Scientist: The target is an ELMO domain-containing protein from Pentapetalae: MRLLLKQVGDRATWEYPFAVAGINVSFMLIQMLDLCSAKPRCLPGINFVKLLAEDEDAFDVLYCIAFAMMDAQWLAMHASYMDFNDVLQVTRLQLERELSLEDINRMTDLPAYNLV

The starting nanobody, numbered sequentially along its chain, is: DVQLVESGGGSVQAGGSLRLSCAASGKTSDIWLMGWFRQAPGKEREGVAAGLRVVRRTYYADSVKGRFTVSLDNAENTVYLQMNSLKPEDTALYYCAAAELNDDLNLILLENFYWGQGTQVTVSS

Folding the sequences together gives this model.
């Protein structure tokens, strides 16, 4: 929400990055988690499938967490639209680390859950 | 190589409803997103609604939230757009779009989408 609200004021059209920002966050998450495969082969994906099995909203929660992380990184870097991919990739690395932690049994166990 | 064929466009009075459909054929196994864009005369193409194939997530433009519903039938490689409470402002050429996974990309741009030919929707007062 905060990232989208900041972009509305400067970019009134649906053009990049606002129009495709959500699509690209989802693209990053699907790649990171290996969700198009029958079974993920990476630790973040393996752990996430377990979370999704018990919480049908887990992807939506992760999507919101990803945007909250991007918003914080955007402010810290003083980023512009030209930096969108860099912020997205830093966010990916942070999520990979959190989803690889031991004792993540629920979405609320992720440290970044406190951002949403 | 993915081909998208839209149908269901037409003319309707304001307040009416239409249902668009788009069938994907060809090499569809890597398609992760299907959706709808529209373009009115003299305006830029804009996103309307999209859905993900592997998880339950949908996107809507603010101007259509609550009125339009996107849905996917993965078995038929088909995306639908149910358009209710149509307004003259919804008059546009509606394009089906699909995005393919590509491990070489860090970002998906509109040039990376497959596009249908478009189906006209006209809403009269």
């Amino acid at each position: 929400m905060r990232l989208l609200l900041k972009q509305v004021g400067d970019r009134a059209t649906w053009e990049y990055p606002f129009a495709v920002a959500g699509i690209n966050v989802s693209f990053m998450l699907i790649q990171m988690l290996d969700l198009c495969s029958a079974k993920p082969r990476c630790l973040p994906g393996i752990n996430f499938v377990k979370l999704l099995a018990e919480d049908e909203d887990a992807f939506d929660v992760l999507y919101c967490i990803a945007f909250a992380m991007m918003d914080a990184q955007w402010l810290a870097m003083h980023a512009s639209y030209m930096d969108f991919n860099d912020v997205l990739q830093v966010t990916r690395l942070q999520l990979e680390r959190e989803l690889s932690l031991e004792d993540i049994n629920r979405m609320t166990d992720l440290p970044a859950y406190n951002l949403v | 190589d993915v081909q998208l064929v839209e149908s269901g466009g037409g003319s309707v009075q304001a307040g009416g409803s239409l249902r668009l459909s788009c069938a994907a054929s060809g090499k569809t196994s890597d398609i992760w997103l299907m959706g709808w864009f529209r373009q009115a005369p003299g305006k830029e193409r804009e996103g309307v609604a999209a859905g993900l194939r592997v998880v339950r997530r949908t996107y809507y433009a603010d101007s259509v939230k609550g009125r339009f519903t996107v849905s996917l039938d993965n078995a038929e490689n088909t995306v639908y757009l149910q358009m209710n409470s149509l307004k003259p402002e919804d008059t546009a050429l509606y394009y089906c779009a699909a995005a393919e996974l590509n491990d070489d990309l860090n970002l998906i741009l509109l040039e990376n989408f497959y596009w249908g030919q478009g189906t006209q929707v006209t809403v009269s007062s």

Colleague: All structures and outcomes here are computed predictions, and none is confirmed by experiment.

Scientist: In the binder's CDR3, L105 touches target F27. What does L105R do?

Colleague: The score is about level, so the starting design remains the incumbent. Arginine keeps that contact, plausibly through its long aliphatic stem, and adds a backbone hydrogen bond to target Q31.

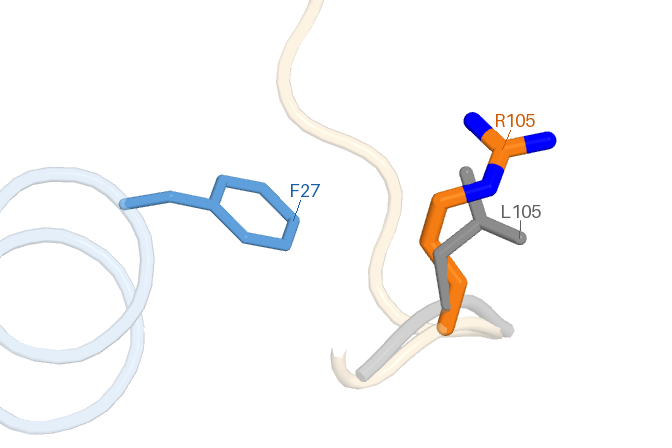
L105R beside target F27, with the old side chain gray, the new one orange and the target blue. The close-ups each come from a single predicted structure, whose polar contacts are dashed; a bond that most other predictions lack is treated as absent in the text.

Scientist: CDR1's L33 rests against target I23. What about L33K?

Colleague: The variant is far inferior by the score, with no reliable binding pose. A charge is probably costly beside that hydrophobic side chain.

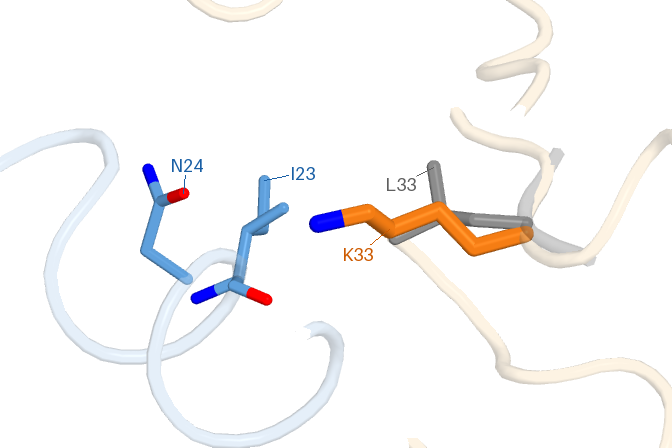
L33K overlaid on the incumbent's pose, with target I23 and N24.

Scientist: And L33W, at the same contact?

Colleague: It is roughly a tie. Tryptophan still meets target I23, although binder Y59 loses its hold on target G22. This position seems to tolerate bulk better than positive charge.

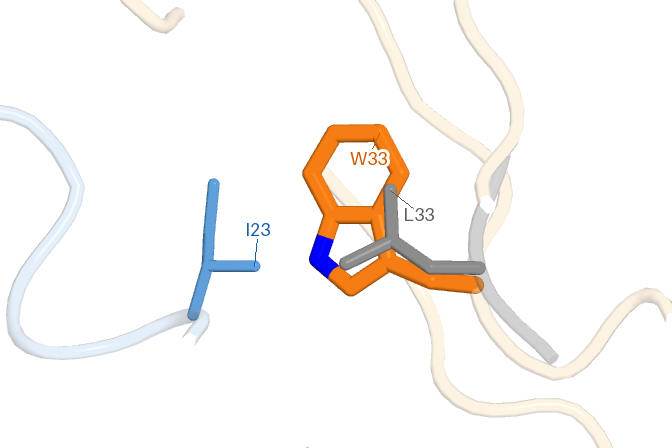
L33W beside target I23.

Scientist: Binder L105 touches target F27, and binder N106 meets target Q89. How does L105I/N106D fare?

Colleague: The score hardly moves. Both contacts persist, perhaps because each replacement is close to the original in size.

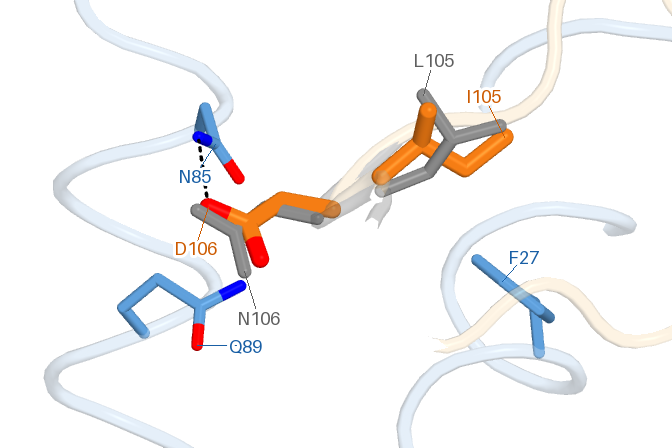
L105I/N106D with target F27, N85 and Q89.

Scientist: CDR2's L52 contacts target S26 and F59. CDR3's I108 touches target F27 and makes a backbone hydrogen bond to target N24. What happens with L52F/I108P?

Colleague: The modelled interface deteriorates sharply, leaving no dependable pose. Phenylalanine may crowd its site, or proline, which is rigid and lacks an amide hydrogen, may disrupt the backbone bond. This variant cannot separate the two.

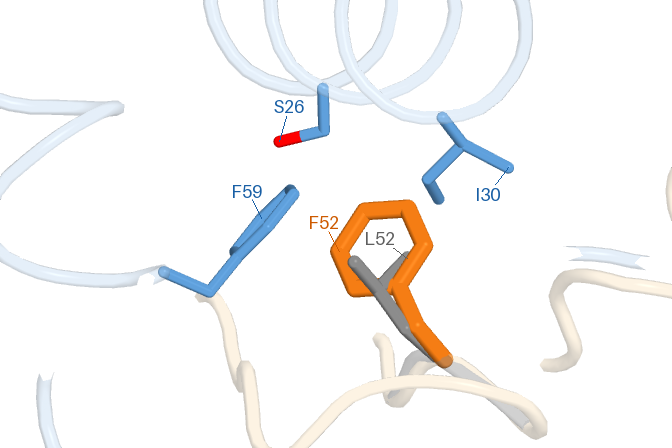
L52F, one of the paired mutations, with target S26, I30 and F59.

Scientist: What about N106L, where the binder meets target Q89?

Colleague: It scores much like the incumbent. Leucine only grazes target N24, F27, N85, L88 and Q89. With asparagine, aspartate and leucine all tolerated, the position appears undemanding.

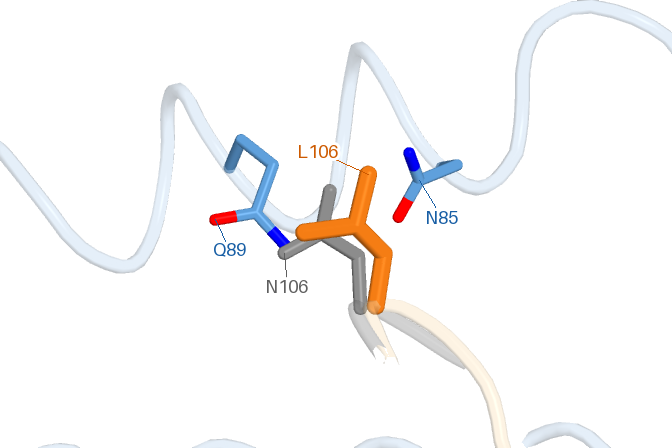
N106L near target N85 and Q89.

Scientist: Returning to the leucine against target S26 and F59, what does L52E give?

Colleague: There is no real change in the score. Glutamate hydrogen-bonds to target S26, while binder Y59 loses its own bond to that serine and some nearby packing disappears. The gain and losses may cancel.

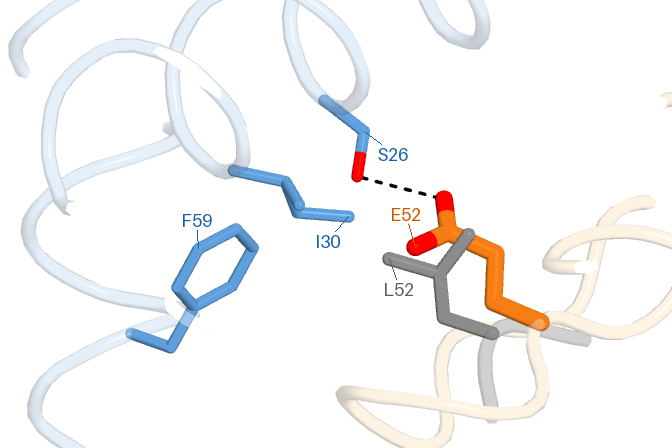
L52E with target S26, I30 and F59.

Scientist: CDR2's V55 lies against target F59. How about V55A?

Colleague: It is superior by the score and becomes the incumbent. Alanine still reaches target F59, and binder L52 and L101 both gain contact with target I30. The smaller side chain may let the loops settle closer.

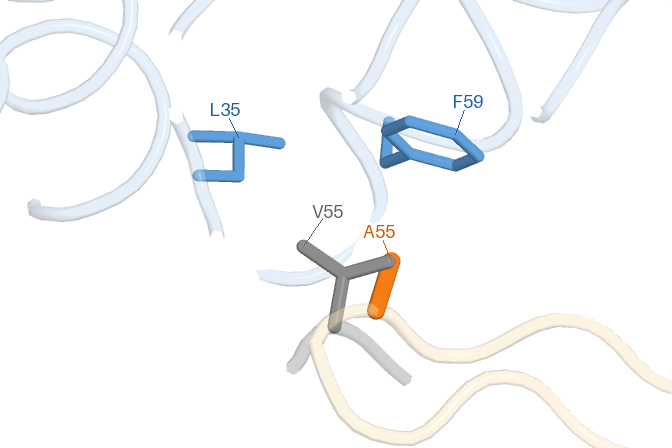
V55A with target L35 and F59.

Scientist: CDR1's W32 spans target I23, S26, F27 and I30. CDR2's R57 forms a salt bridge with target D60 and touches target Y63. What comes of W32Y/R57K?

Colleague: The modelled interface deteriorates greatly. Lysine preserves the salt bridge and the Y63 contact, while tyrosine retains only target F27 and I30. Reduced coverage could contribute, but the contacts do not establish which mutation is responsible.

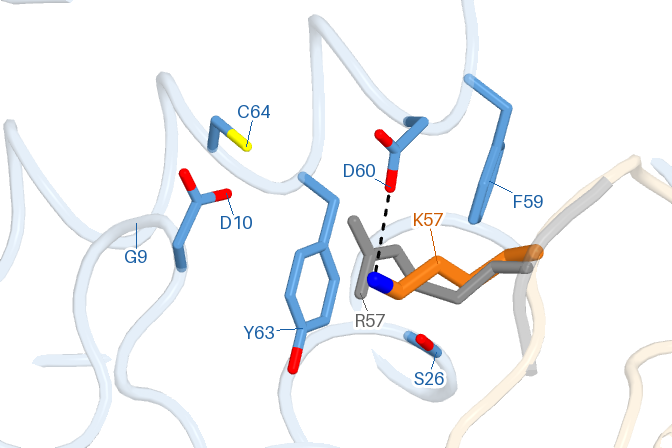
R57K, one of the paired mutations, with target residues including F59, D60 and Y63.

Scientist: CDR2's Y59 touches target G22 and Y63, and hydrogen-bonds to target S26 and the G22 backbone. Binder L105 touches target F27 and now has a backbone bond to target Q31. What about Y59F/L105R?

Colleague: The modelled interface improves, making this the incumbent. Phenylalanine gives up the hydrogen bonds but extends its contacts to target F18, A19 and I23, and binder A50 also reaches F18. Arginine keeps the leucine's contacts. Since L105R alone was neutral in the starting design, the likelier explanation is that the ring fits this nonpolar patch better without its hydroxyl.

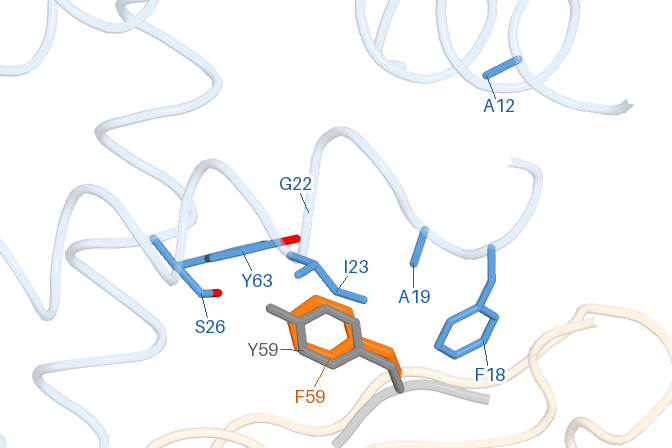
Y59F, one of the paired mutations, with target residues including F18, A19, G22, I23 and Y63.

Scientist: R57F/F59I replaces that binder ring, along with the arginine that meets target D60 and Y63. What follows?

Colleague: The variant is inferior by the score. Binder F57 touches target F59, D60 and Y63 but cannot form a salt bridge, and binder I59 keeps only target G22 and I23. Losing either the charge pair or the ring's reach could explain it.

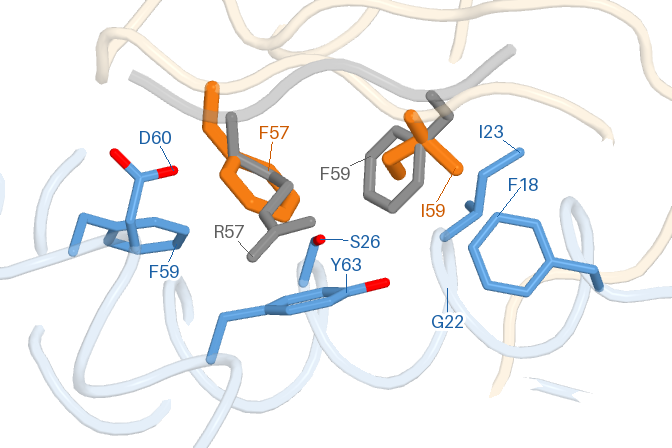
R57F/F59I with target residues including G22, I23, F59, D60 and Y63.

Scientist: CDR1's D30 just brushes target C36, while CDR2's V54 sits against target I30, L35 and C36. How does D30E/V54D do?

Colleague: It is far inferior by the score, and no convincing pose emerges. Aspartate among those nonpolar residues is a plausible cause, though D30E may contribute.

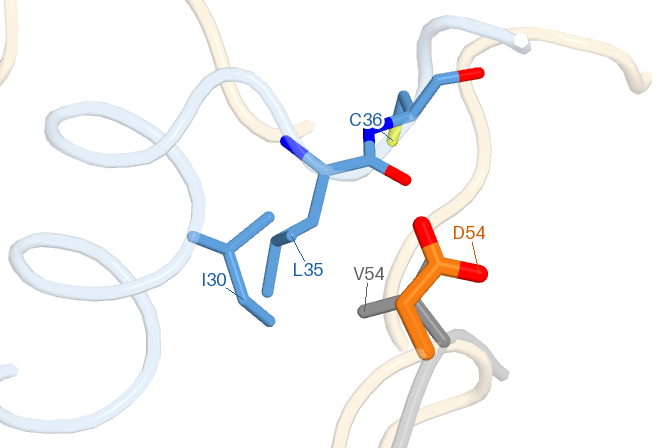
V54D, one of the paired mutations, overlaid on the incumbent's pose with target I30, L35 and C36.

Scientist: W32I/V54I changes that same valine and the tryptophan spanning target I23, S26, F27 and I30. What is the result?

Colleague: The score is essentially unchanged. Binder I54 keeps the valine's contacts, while binder I32 holds only target F27. The pose shifts, bringing binder L33 and A99 against F27, which may compensate. Reduced coverage by binder residue 32 is therefore not always costly.

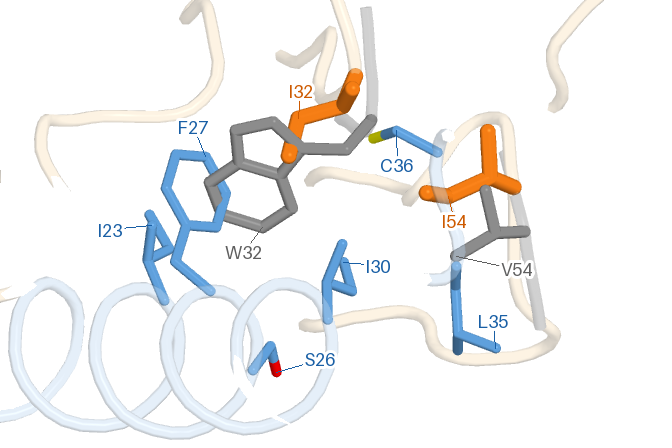
W32I/V54I with target I23, S26, F27, I30, L35 and C36.

Scientist: CDR3's N102 makes a backbone hydrogen bond to target Q31. What about N102Y?

Colleague: The modelled interface deteriorates severely, with no trustworthy pose. A backbone bond could survive a side-chain swap, so the ring may clash or the loop's shape may depend on asparagine.

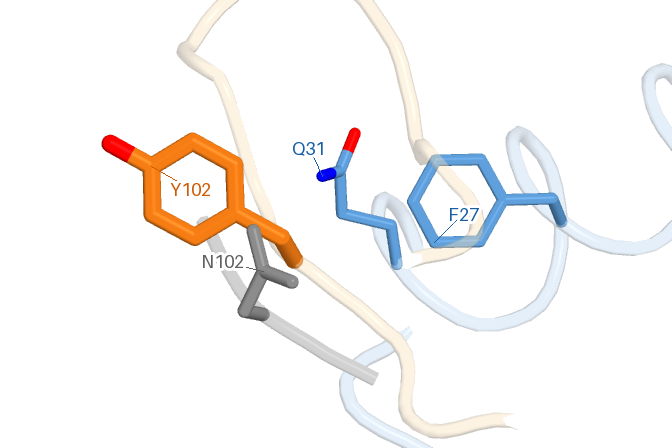
N102Y overlaid on the incumbent's pose, with target F27 and Q31.

Scientist: Binder I108 touches target F27 and bonds through its backbone to target N24. L110, also in CDR3, only skims target Y16. How does I108V/L110E fare?

Colleague: It is superior by the score and takes over as incumbent. Valine keeps the bond and the F27 contact, and now also nestles against target I23 and N24, while binder W32 and L33 lose I23. Glutamate has no lasting target contact. A snugger valine or a more solvent-friendly residue 110 might help, but neither mutation is tested alone.

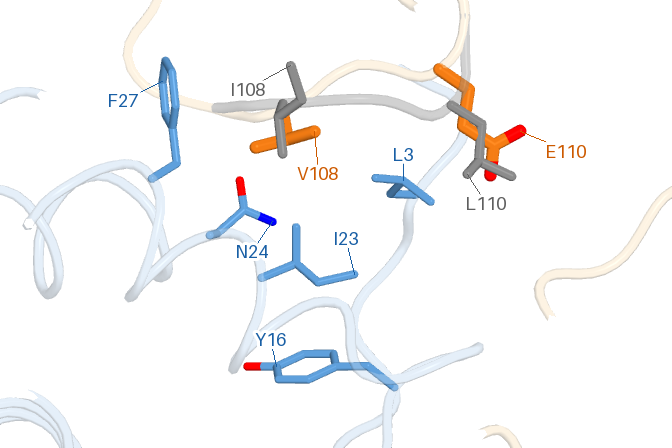
I108V/L110E with target L3, Y16, I23, N24 and F27.

Scientist: Which design is best overall?

Colleague: This incumbent, carrying V55A/Y59F/L105R/I108V/L110E. It is far superior to the start by the score, with a confidently predicted interface: DVQLVESGGGSVQAGGSLRLSCAASGKTSDIWLMGWFRQAPGKEREGVAAGLRVARRTFYADSVKGRFTVSLDNAENTVYLQMNSLKPEDTALYYCAAAELNDDRNLVLEENFYWGQGTQVTVSS

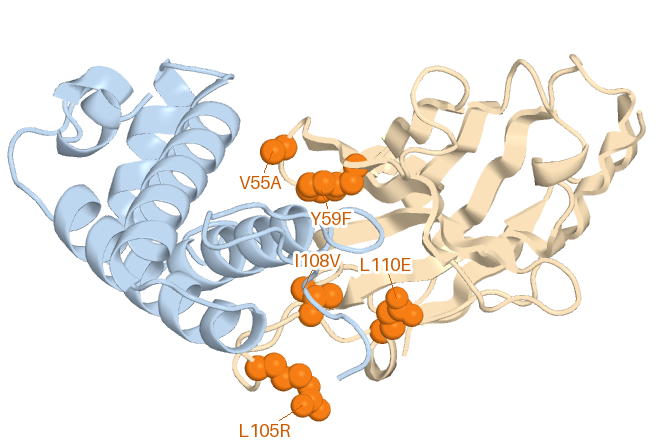
The final complex, with the target pale blue, the binder pale orange and side chains differing from the start as orange spheres.

Scientist: What does this target want from a binder?

Colleague: The predictions favor mostly nonpolar coverage of the target's helical surface at G22, I23, S26, F27 and I30. The binder supplies this through W32, L52, L101 and V108, with phenylalanine at its position 59, valine or isoleucine at 54 and a small alanine at 55. Binder L107 extends the interface to target F84 and N85.

The favored design also keeps polar anchors: binder R57 pairs with target D60, and backbone bonds link binder N102 and R105 to target Q31 and binder V108 to target N24. Binder positions 105 and 106 tolerate varied side chains.

The predictions argue most directly against lysine at binder position 33 and tyrosine at 102. The combinations L52F/I108P, W32Y/R57K, D30E/V54D and, less strongly, R57F/F59I are also disfavored, although the blame within each pair remains uncertain.